# A nanobody against the redox-sensing transcriptional repressor Rex

Target, Rex from Lactobacillales: LTNVALVGVGNLGRALLNYNFKRSNNIRISCAFDINKEITGRILSGVPVYDMKDLKQQLSDQQISIAILTVPSTAAQKTTDEMVDAGVKGIMNFTPIRLSAPASVRVQNVDLATELQTLIYFLDSERQKNDEL

Starting nanobody, numbered sequentially along the chain: QVQLVETGGGLVQPGGSLKLSCAASGSISRFYRVGWYRQAPGKQRELVATMTSSGDIASEDSVKGRFTISRDNAKNTVYLQMNSLKPEDTAVYYCNAREKGSSSDEYWGQGTQVTVSS

In silico complex, binder last:
């Protein structure tokens, strides 16, 4: 089981929390982070949302090396720098920003519209298969 | 190997209060997260409240302001203070803890029944 962090809990972030790889038994979004105090301290789709100030501690304690980035474009690079400082080794980047990161960090860029629709399709297909059994 | 044992469940009238305790057989400082889940008959187990090792708390919307998670490191015990209880809070409540340095090591208690009824 691999714990993954979600950084940014806007509309796309919430969609990813609802998905949460529920049809996979080896991946889990175990925590989420945001700066918006109306969202921090909540549990959304079974995932606790914490303040960004706790990012490094949580990544270290959970041995999280992969994070999903869904913050606004204006915050994308600054947030990436914080994630790298916290020990992230892989970033799934949903922002349209080309991120700068050390060579030791793998950034996987995602076309938002195409990839989100693909995830929704696979979730619906997997749920239908599980329900038939 | 850690054992978690819940106590404090029972029957209570609507509007009442209960305090659940979860005693750990070892130091709770080893966990990056402790929390309470509940499962009502026929429903999926849901996370109700959680606390990180640094004291950050998250709560489910339906219990926010009514339930408070806390801990006493000296007693290796996690608490859930439940106030303003409603019939919808009726469930088996489970203590859960997740060990630092592992993504897969977590421990569950046996559960304690909370029933809110007239």

All structures and outcomes described here came from model predictions, and none from experiment.

## Around the target's Arg28, Pro48 and Asp61

The first step mutated the binder's arginine 98 to glutamine, in CDR3. Computationally, this variant bound far less favorably than the parent, the best design so far. Arg98 had sat near the target's Arg28, so removing its positive charge might have eased a repulsion, yet the model could not place the variant reliably. The contacts did not explain the loss.

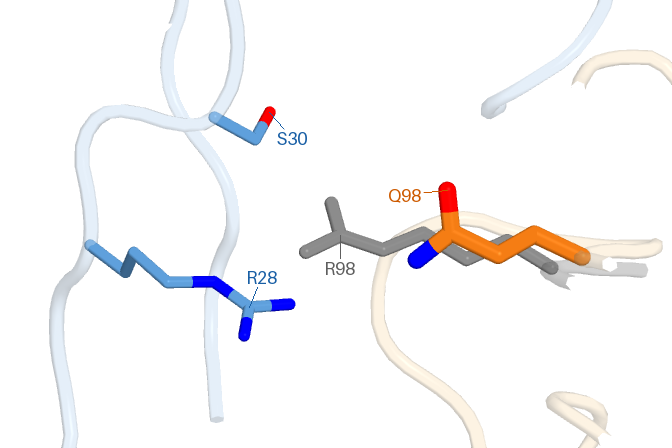
Arginine 98 to glutamine near the target's Arg28 and Ser30, with the old side chain gray, the new one orange and target residues blue. These views use one predicted model apiece and draw its polar contacts as dashes; only those that persist from model to model count as bonds in the text.

Per the model, mutating threonine 50 to phenylalanine in CDR2 probably impaired recognition severely. The small threonine had rested against the target's Pro48, whereas the variant had no dependable binding position. A large ring may not have fitted where the two surfaces already met.

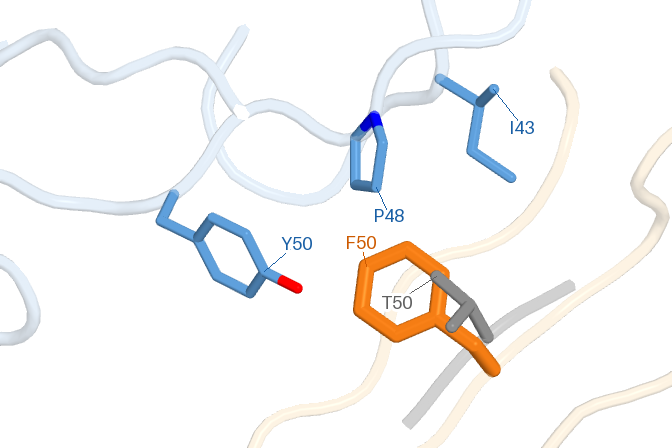
Threonine 50 to phenylalanine, with the target's Ile43, Pro48 and Tyr50.

After lysine 100 to arginine in CDR3, the predicted affinity was lower. Lys100 had only grazed the target's Asp61, and with arginine the docking became uncertain. Both side chains are positive, so charge alone was evidently not enough.

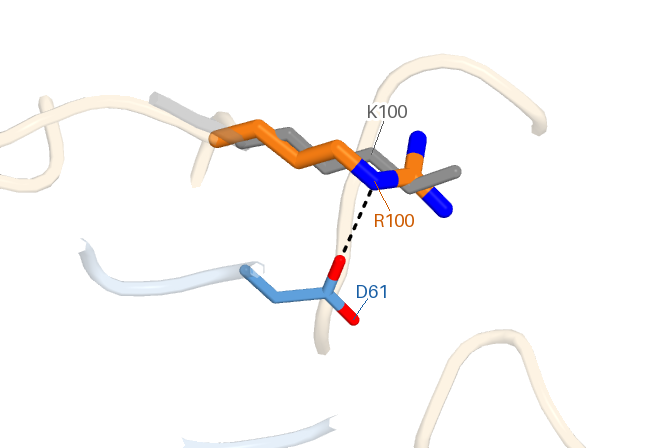
Lysine 100 to arginine, with the target's Asp61.

For lysine 100 to asparagine, the computed verdict was strongly unfavorable. Again no reliable complex emerged. Asparagine gave up both length and charge near the target's Asp61, which may be why it fared worse than arginine, though lysine's faint contact offered little evidence.

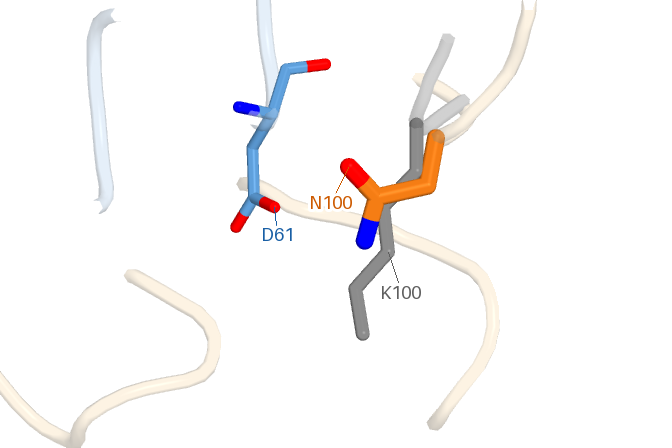
Lysine 100 to asparagine, laid onto the parent's pose, with the target's Asp61.

## The target's Gly41–Ile43 strand and Asp61–Gln62 patch

With serine 59 mutated to valine in CDR2, the binder was computed to bind comparably to the parent, which was retained. Position 59 hydrogen-bonded to the target's Gly41 and Ile43 backbone to backbone, a pairing that valine preserved. The binder's Ala58 gained contact with Ile43, while its Lys64 lost a hydrogen bond to the Gly41 backbone.

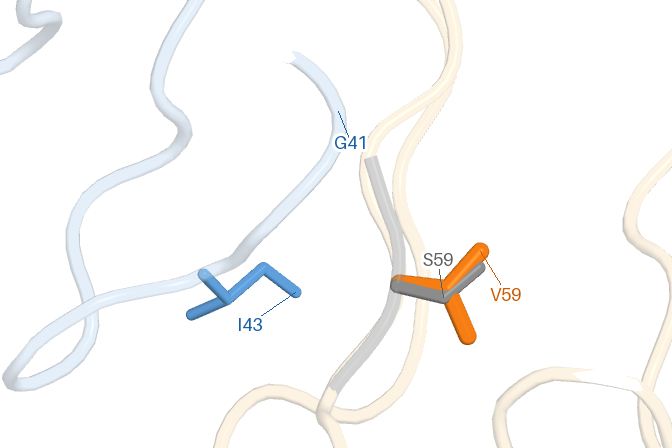
Serine 59 to valine, with the target's Gly41 and Ile43.

The model suggested that tyrosine 32 to arginine, in CDR1, greatly weakened recognition. The tyrosine had lain against the target's helical Asp61 and Gln62, and the variant could not be docked with confidence. Arginine could in principle pair with an aspartate, but a flexible chain was probably a poor substitute for the flat ring.

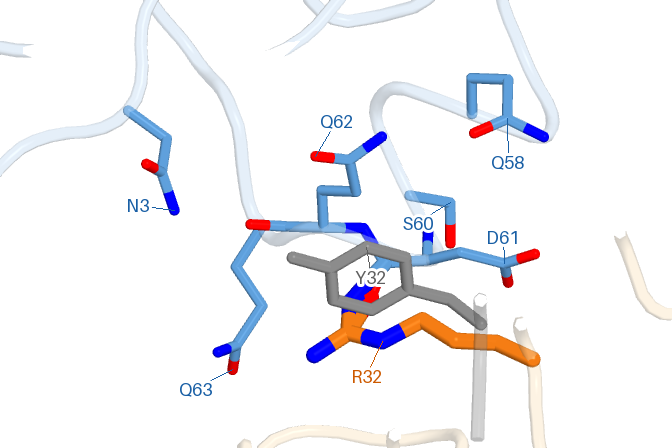
Tyrosine 32 to arginine, with target residues including Gln58, Asp61 and Gln62.

Following alanine 58 to tyrosine in CDR2, the expected affinity was much lower. Alanine had nestled against the target's Gly41 and Pro48, and tyrosine left the binder without a trustworthy pose. Its bulk may have crowded this spot and disturbed the backbone pairing next door.

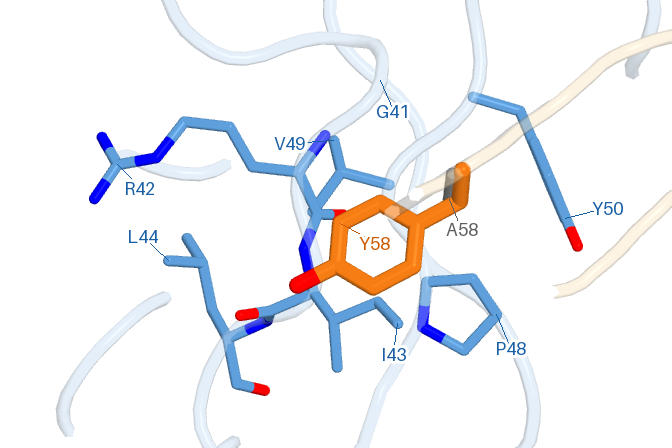
Alanine 58 to tyrosine, laid onto the parent's pose, with target residues including Gly41, Ile43 and Pro48.

Looking at isoleucine 57 to glutamate in CDR2, the predicted verdict was favorable, and this variant became the parent. Both residues made only glancing contact with the target's Gly41, so the contacts did not account for the gain. A charged side chain may simply have suited an exposed position better than a greasy one.

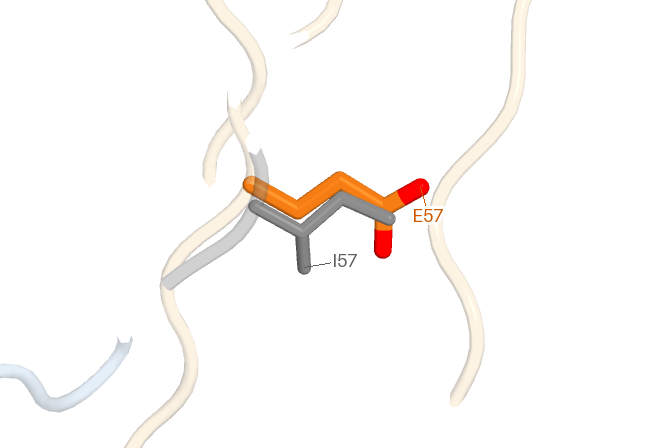
Isoleucine 57 to glutamate, with no target residue close enough to be drawn.

## CDR3 beside the target's Gln63 and Leu1

Computationally, the binder carrying serine 102 to arginine bound more favorably than the parent, and the mutation was carried forward alongside Glu57. The serine's backbone had hydrogen-bonded to the target's Gln63, whereas arginine leaned against that residue. The longer side chain may have offered more contact surface at this loop.

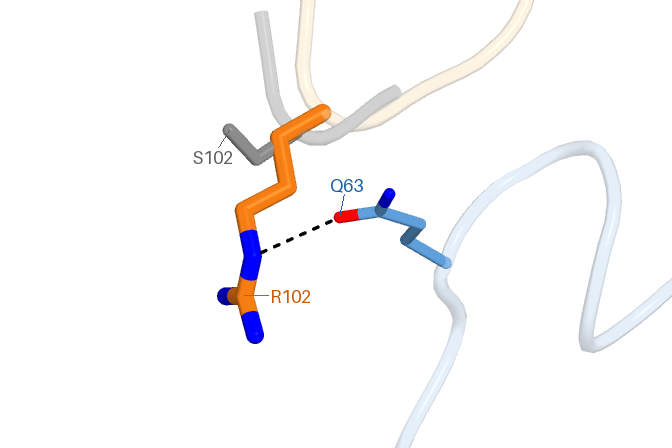
Serine 102 to arginine, with the target's Gln63.

According to the model, serine 104 to glycine probably left recognition intact, and the parent stayed. Serine had touched the target's Leu1, while glycine made no lasting contact. That interaction apparently contributed little.

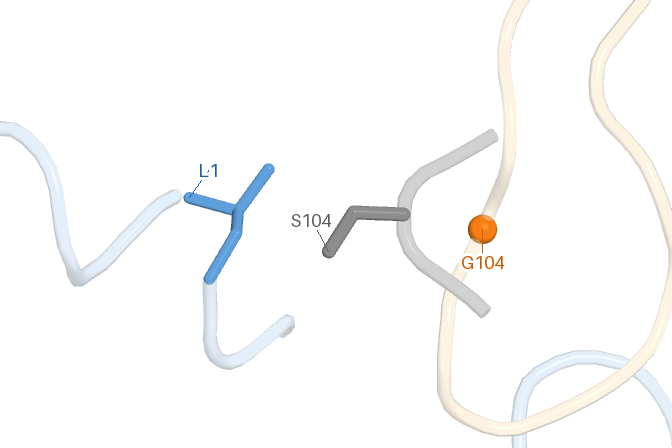
Serine 104 to glycine, with the target's Leu1.

## The target's helical face from Asp54 to Gln62

After tyrosine 32 to leucine, the predicted affinity fell steeply. Leucine still met the target's Gln62 but no longer reached Asp61. Hydrophobicity alone seemed insufficient, perhaps because a branched side chain could not cover this polar patch as a ring did.

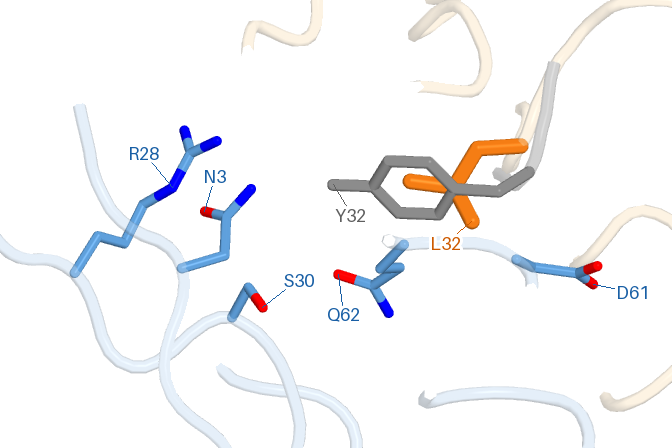
Tyrosine 32 to leucine, with target residues including Asp61 and Gln62.

For aspartate 56 to serine in CDR2, the modelled verdict was favorable, and serine joined Glu57 and Arg102 in the parent. The aspartate had placed its negative charge near the target's Asp54. Serine hydrogen-bonded to Asp54 instead and kept the contact with the target's Tyr50, so trading repulsion for a bond was the likely benefit. The gain came even though the binder's Arg102 lost touch with the target's Gln63.

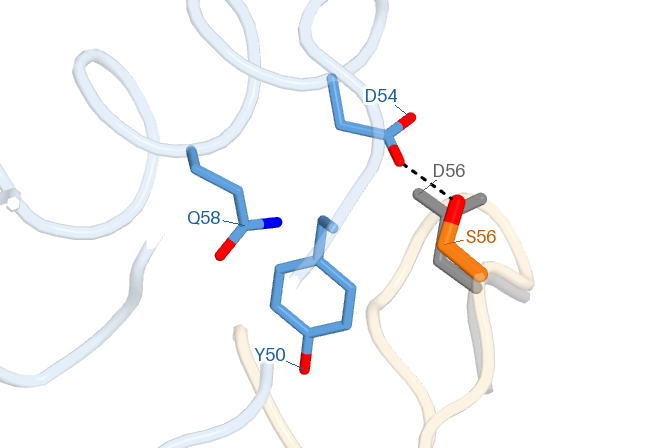
Aspartate 56 to serine, with the target's Tyr50, Asp54 and Gln58.

Tyrosine 32 to arginine was then tried on this parent, and the variant was computed to bind far less favorably. This time arginine lay against the target's Asp61 and Gln62 and hydrogen-bonded to Gln62, while the binder's Arg102 regained the target's Gln63. However, Arg32 also brought positive charge near the target's Arg28. That repulsion, together with the missing ring, plausibly outweighed the added contacts.

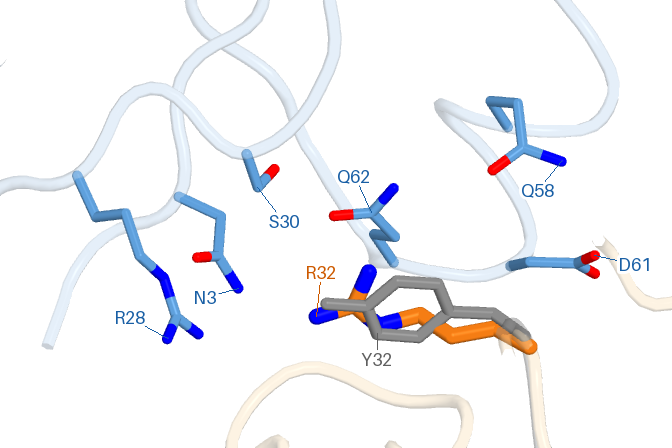
Tyrosine 32 to arginine, with target residues including Arg28, Asp61 and Gln62.

## CDR1, the rim and the strand pairing

Per the model, arginine 33 to glutamine in CDR1 probably made little difference to recognition, and it was not kept. Either residue only skimmed the target's Pro48 and Tyr50, suggesting that the positive charge was not needed there.

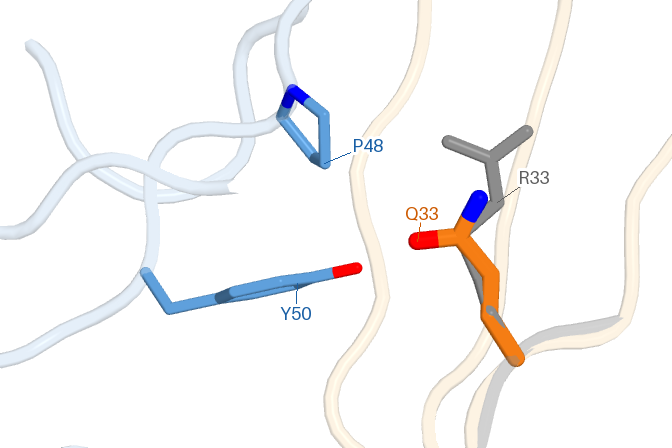
Arginine 33 to glutamine, with the target's Pro48 and Tyr50.

After serine 103 to asparagine in CDR3, the expected affinity was about the same, leaving the parent in place. In the starting design, Ser103 had hydrogen-bonded to the target's Leu1 and Arg28, but by now neither it nor asparagine engaged the target consistently. Elsewhere, the binder's Tyr32 gained a hydrogen bond to the target's Gln62 and its Arg102 touched Gln63, without evident benefit.

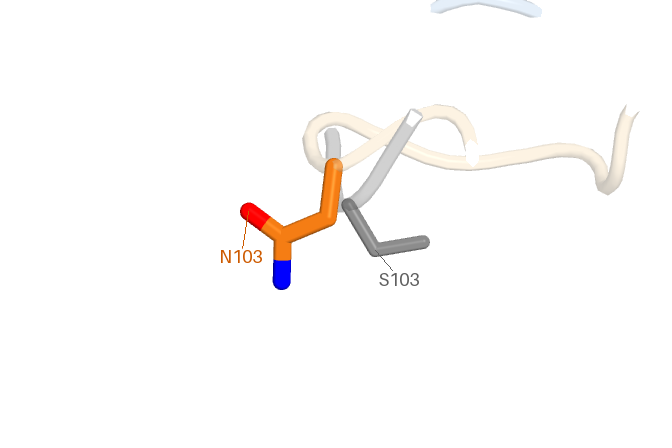
Serine 103 to asparagine, with no target residue close enough to be drawn.

Looking at arginine 30 to serine in CDR1, the computed verdict was neutral, and the mutation was set aside. Neither side chain held a stable contact with the target, consistent with a position outside the interface.

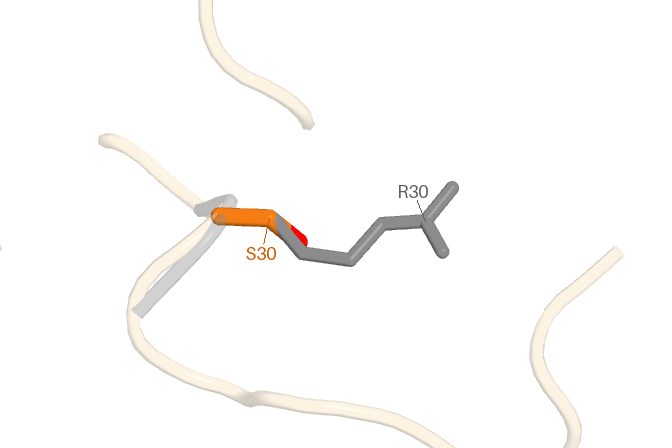
Arginine 30 to serine, with no target residue close enough to be drawn.

In the calculations, the binder carrying tyrosine 32 to histidine bound comparably to the parent, which kept its tyrosine. Histidine preserved the contacts with the target's Asp61 and Gln62, and the binder's Arg102 again met the target's Gln63. Set against arginine and leucine, this suggested that a flat aromatic ring mattered more than tyrosine's hydroxyl.

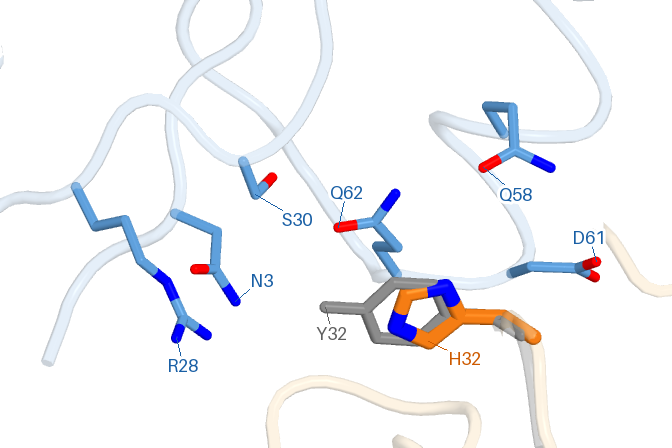
Tyrosine 32 to histidine, with target residues including Asp61 and Gln62.

The model indicated that serine 59 to tryptophan probably left recognition intact, and it was not adopted. The backbone bonds to the target's Gly41 and Ile43 survived. As with valine, the binder's Lys64 lost its bond to Gly41, and here its Arg102 also picked up the target's Gln63. Tolerance of such different sizes implied that position 59 worked mainly through its backbone.

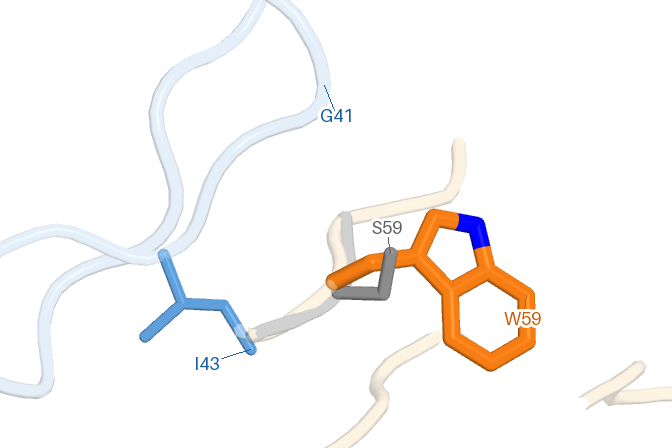
Serine 59 to tryptophan, with the target's Gly41 and Ile43.

## The complex as a whole

The best design combined isoleucine 57 to glutamate, serine 102 to arginine and aspartate 56 to serine. It was predicted to bind far better than the starting nanobody, with a confidently modelled interface.

Final sequence: QVQLVETGGGLVQPGGSLKLSCAASGSISRFYRVGWYRQAPGKQRELVATMTSSGSEASEDSVKGRFTISRDNAKNTVYLQMNSLKPEDTAVYYCNAREKGRSSDEYWGQGTQVTVSS

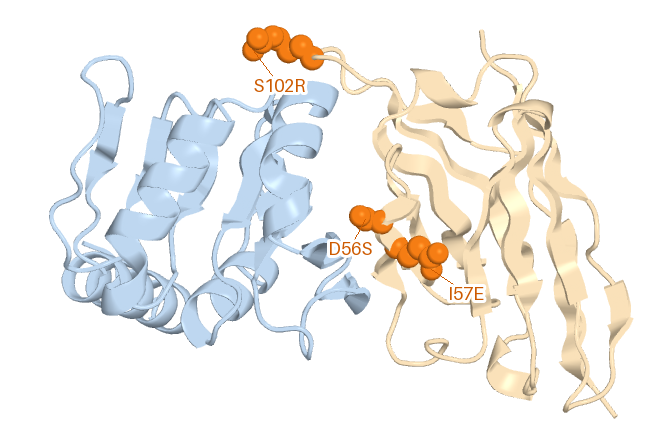
The final complex, with the target pale blue, the binder pale orange and the side chains that differ from the start as orange spheres.

## What Rex wants from a binder

Along the target's strands, the predictions favored a close fit. Binder position 59 paired its backbone with Gly41 and Ile43 and accepted varied side chains, while the small Thr50 and Ala58 sat against Pro48. The binder's framework added Leu47 against the target's Ile43, a salt bridge from its own Asp61 to the target's Arg42, and a hydrogen bond from Lys64 to the target's Gly41.

On the helical face, the predictions favored an aromatic ring, tyrosine or histidine, at binder position 32 over the target's Asp61 and Gln62. They also favored a small, neutral hydrogen-bonding residue at 56 beside the target's Asp54. The binder's Thr52 rested on the target's Tyr50 and Gln58, and its Ser53, Lys100 and Gly101 all engaged the target's Asp61.

For less clear reasons, the model preferred Glu57 and Arg102 in the binder, along with the original Lys100 and Arg98. Arg98 lay near the target's Arg28, which formed a salt bridge with the binder's Glu106. Binder positions 30, 33, 103 and 104 tolerated the mutations tried. The predictions argued against bulky rings at 50 or 58, arginine or leucine at 32, negative charge at 56, and replacing Arg98 or Lys100 on the strength of their sparse contacts alone.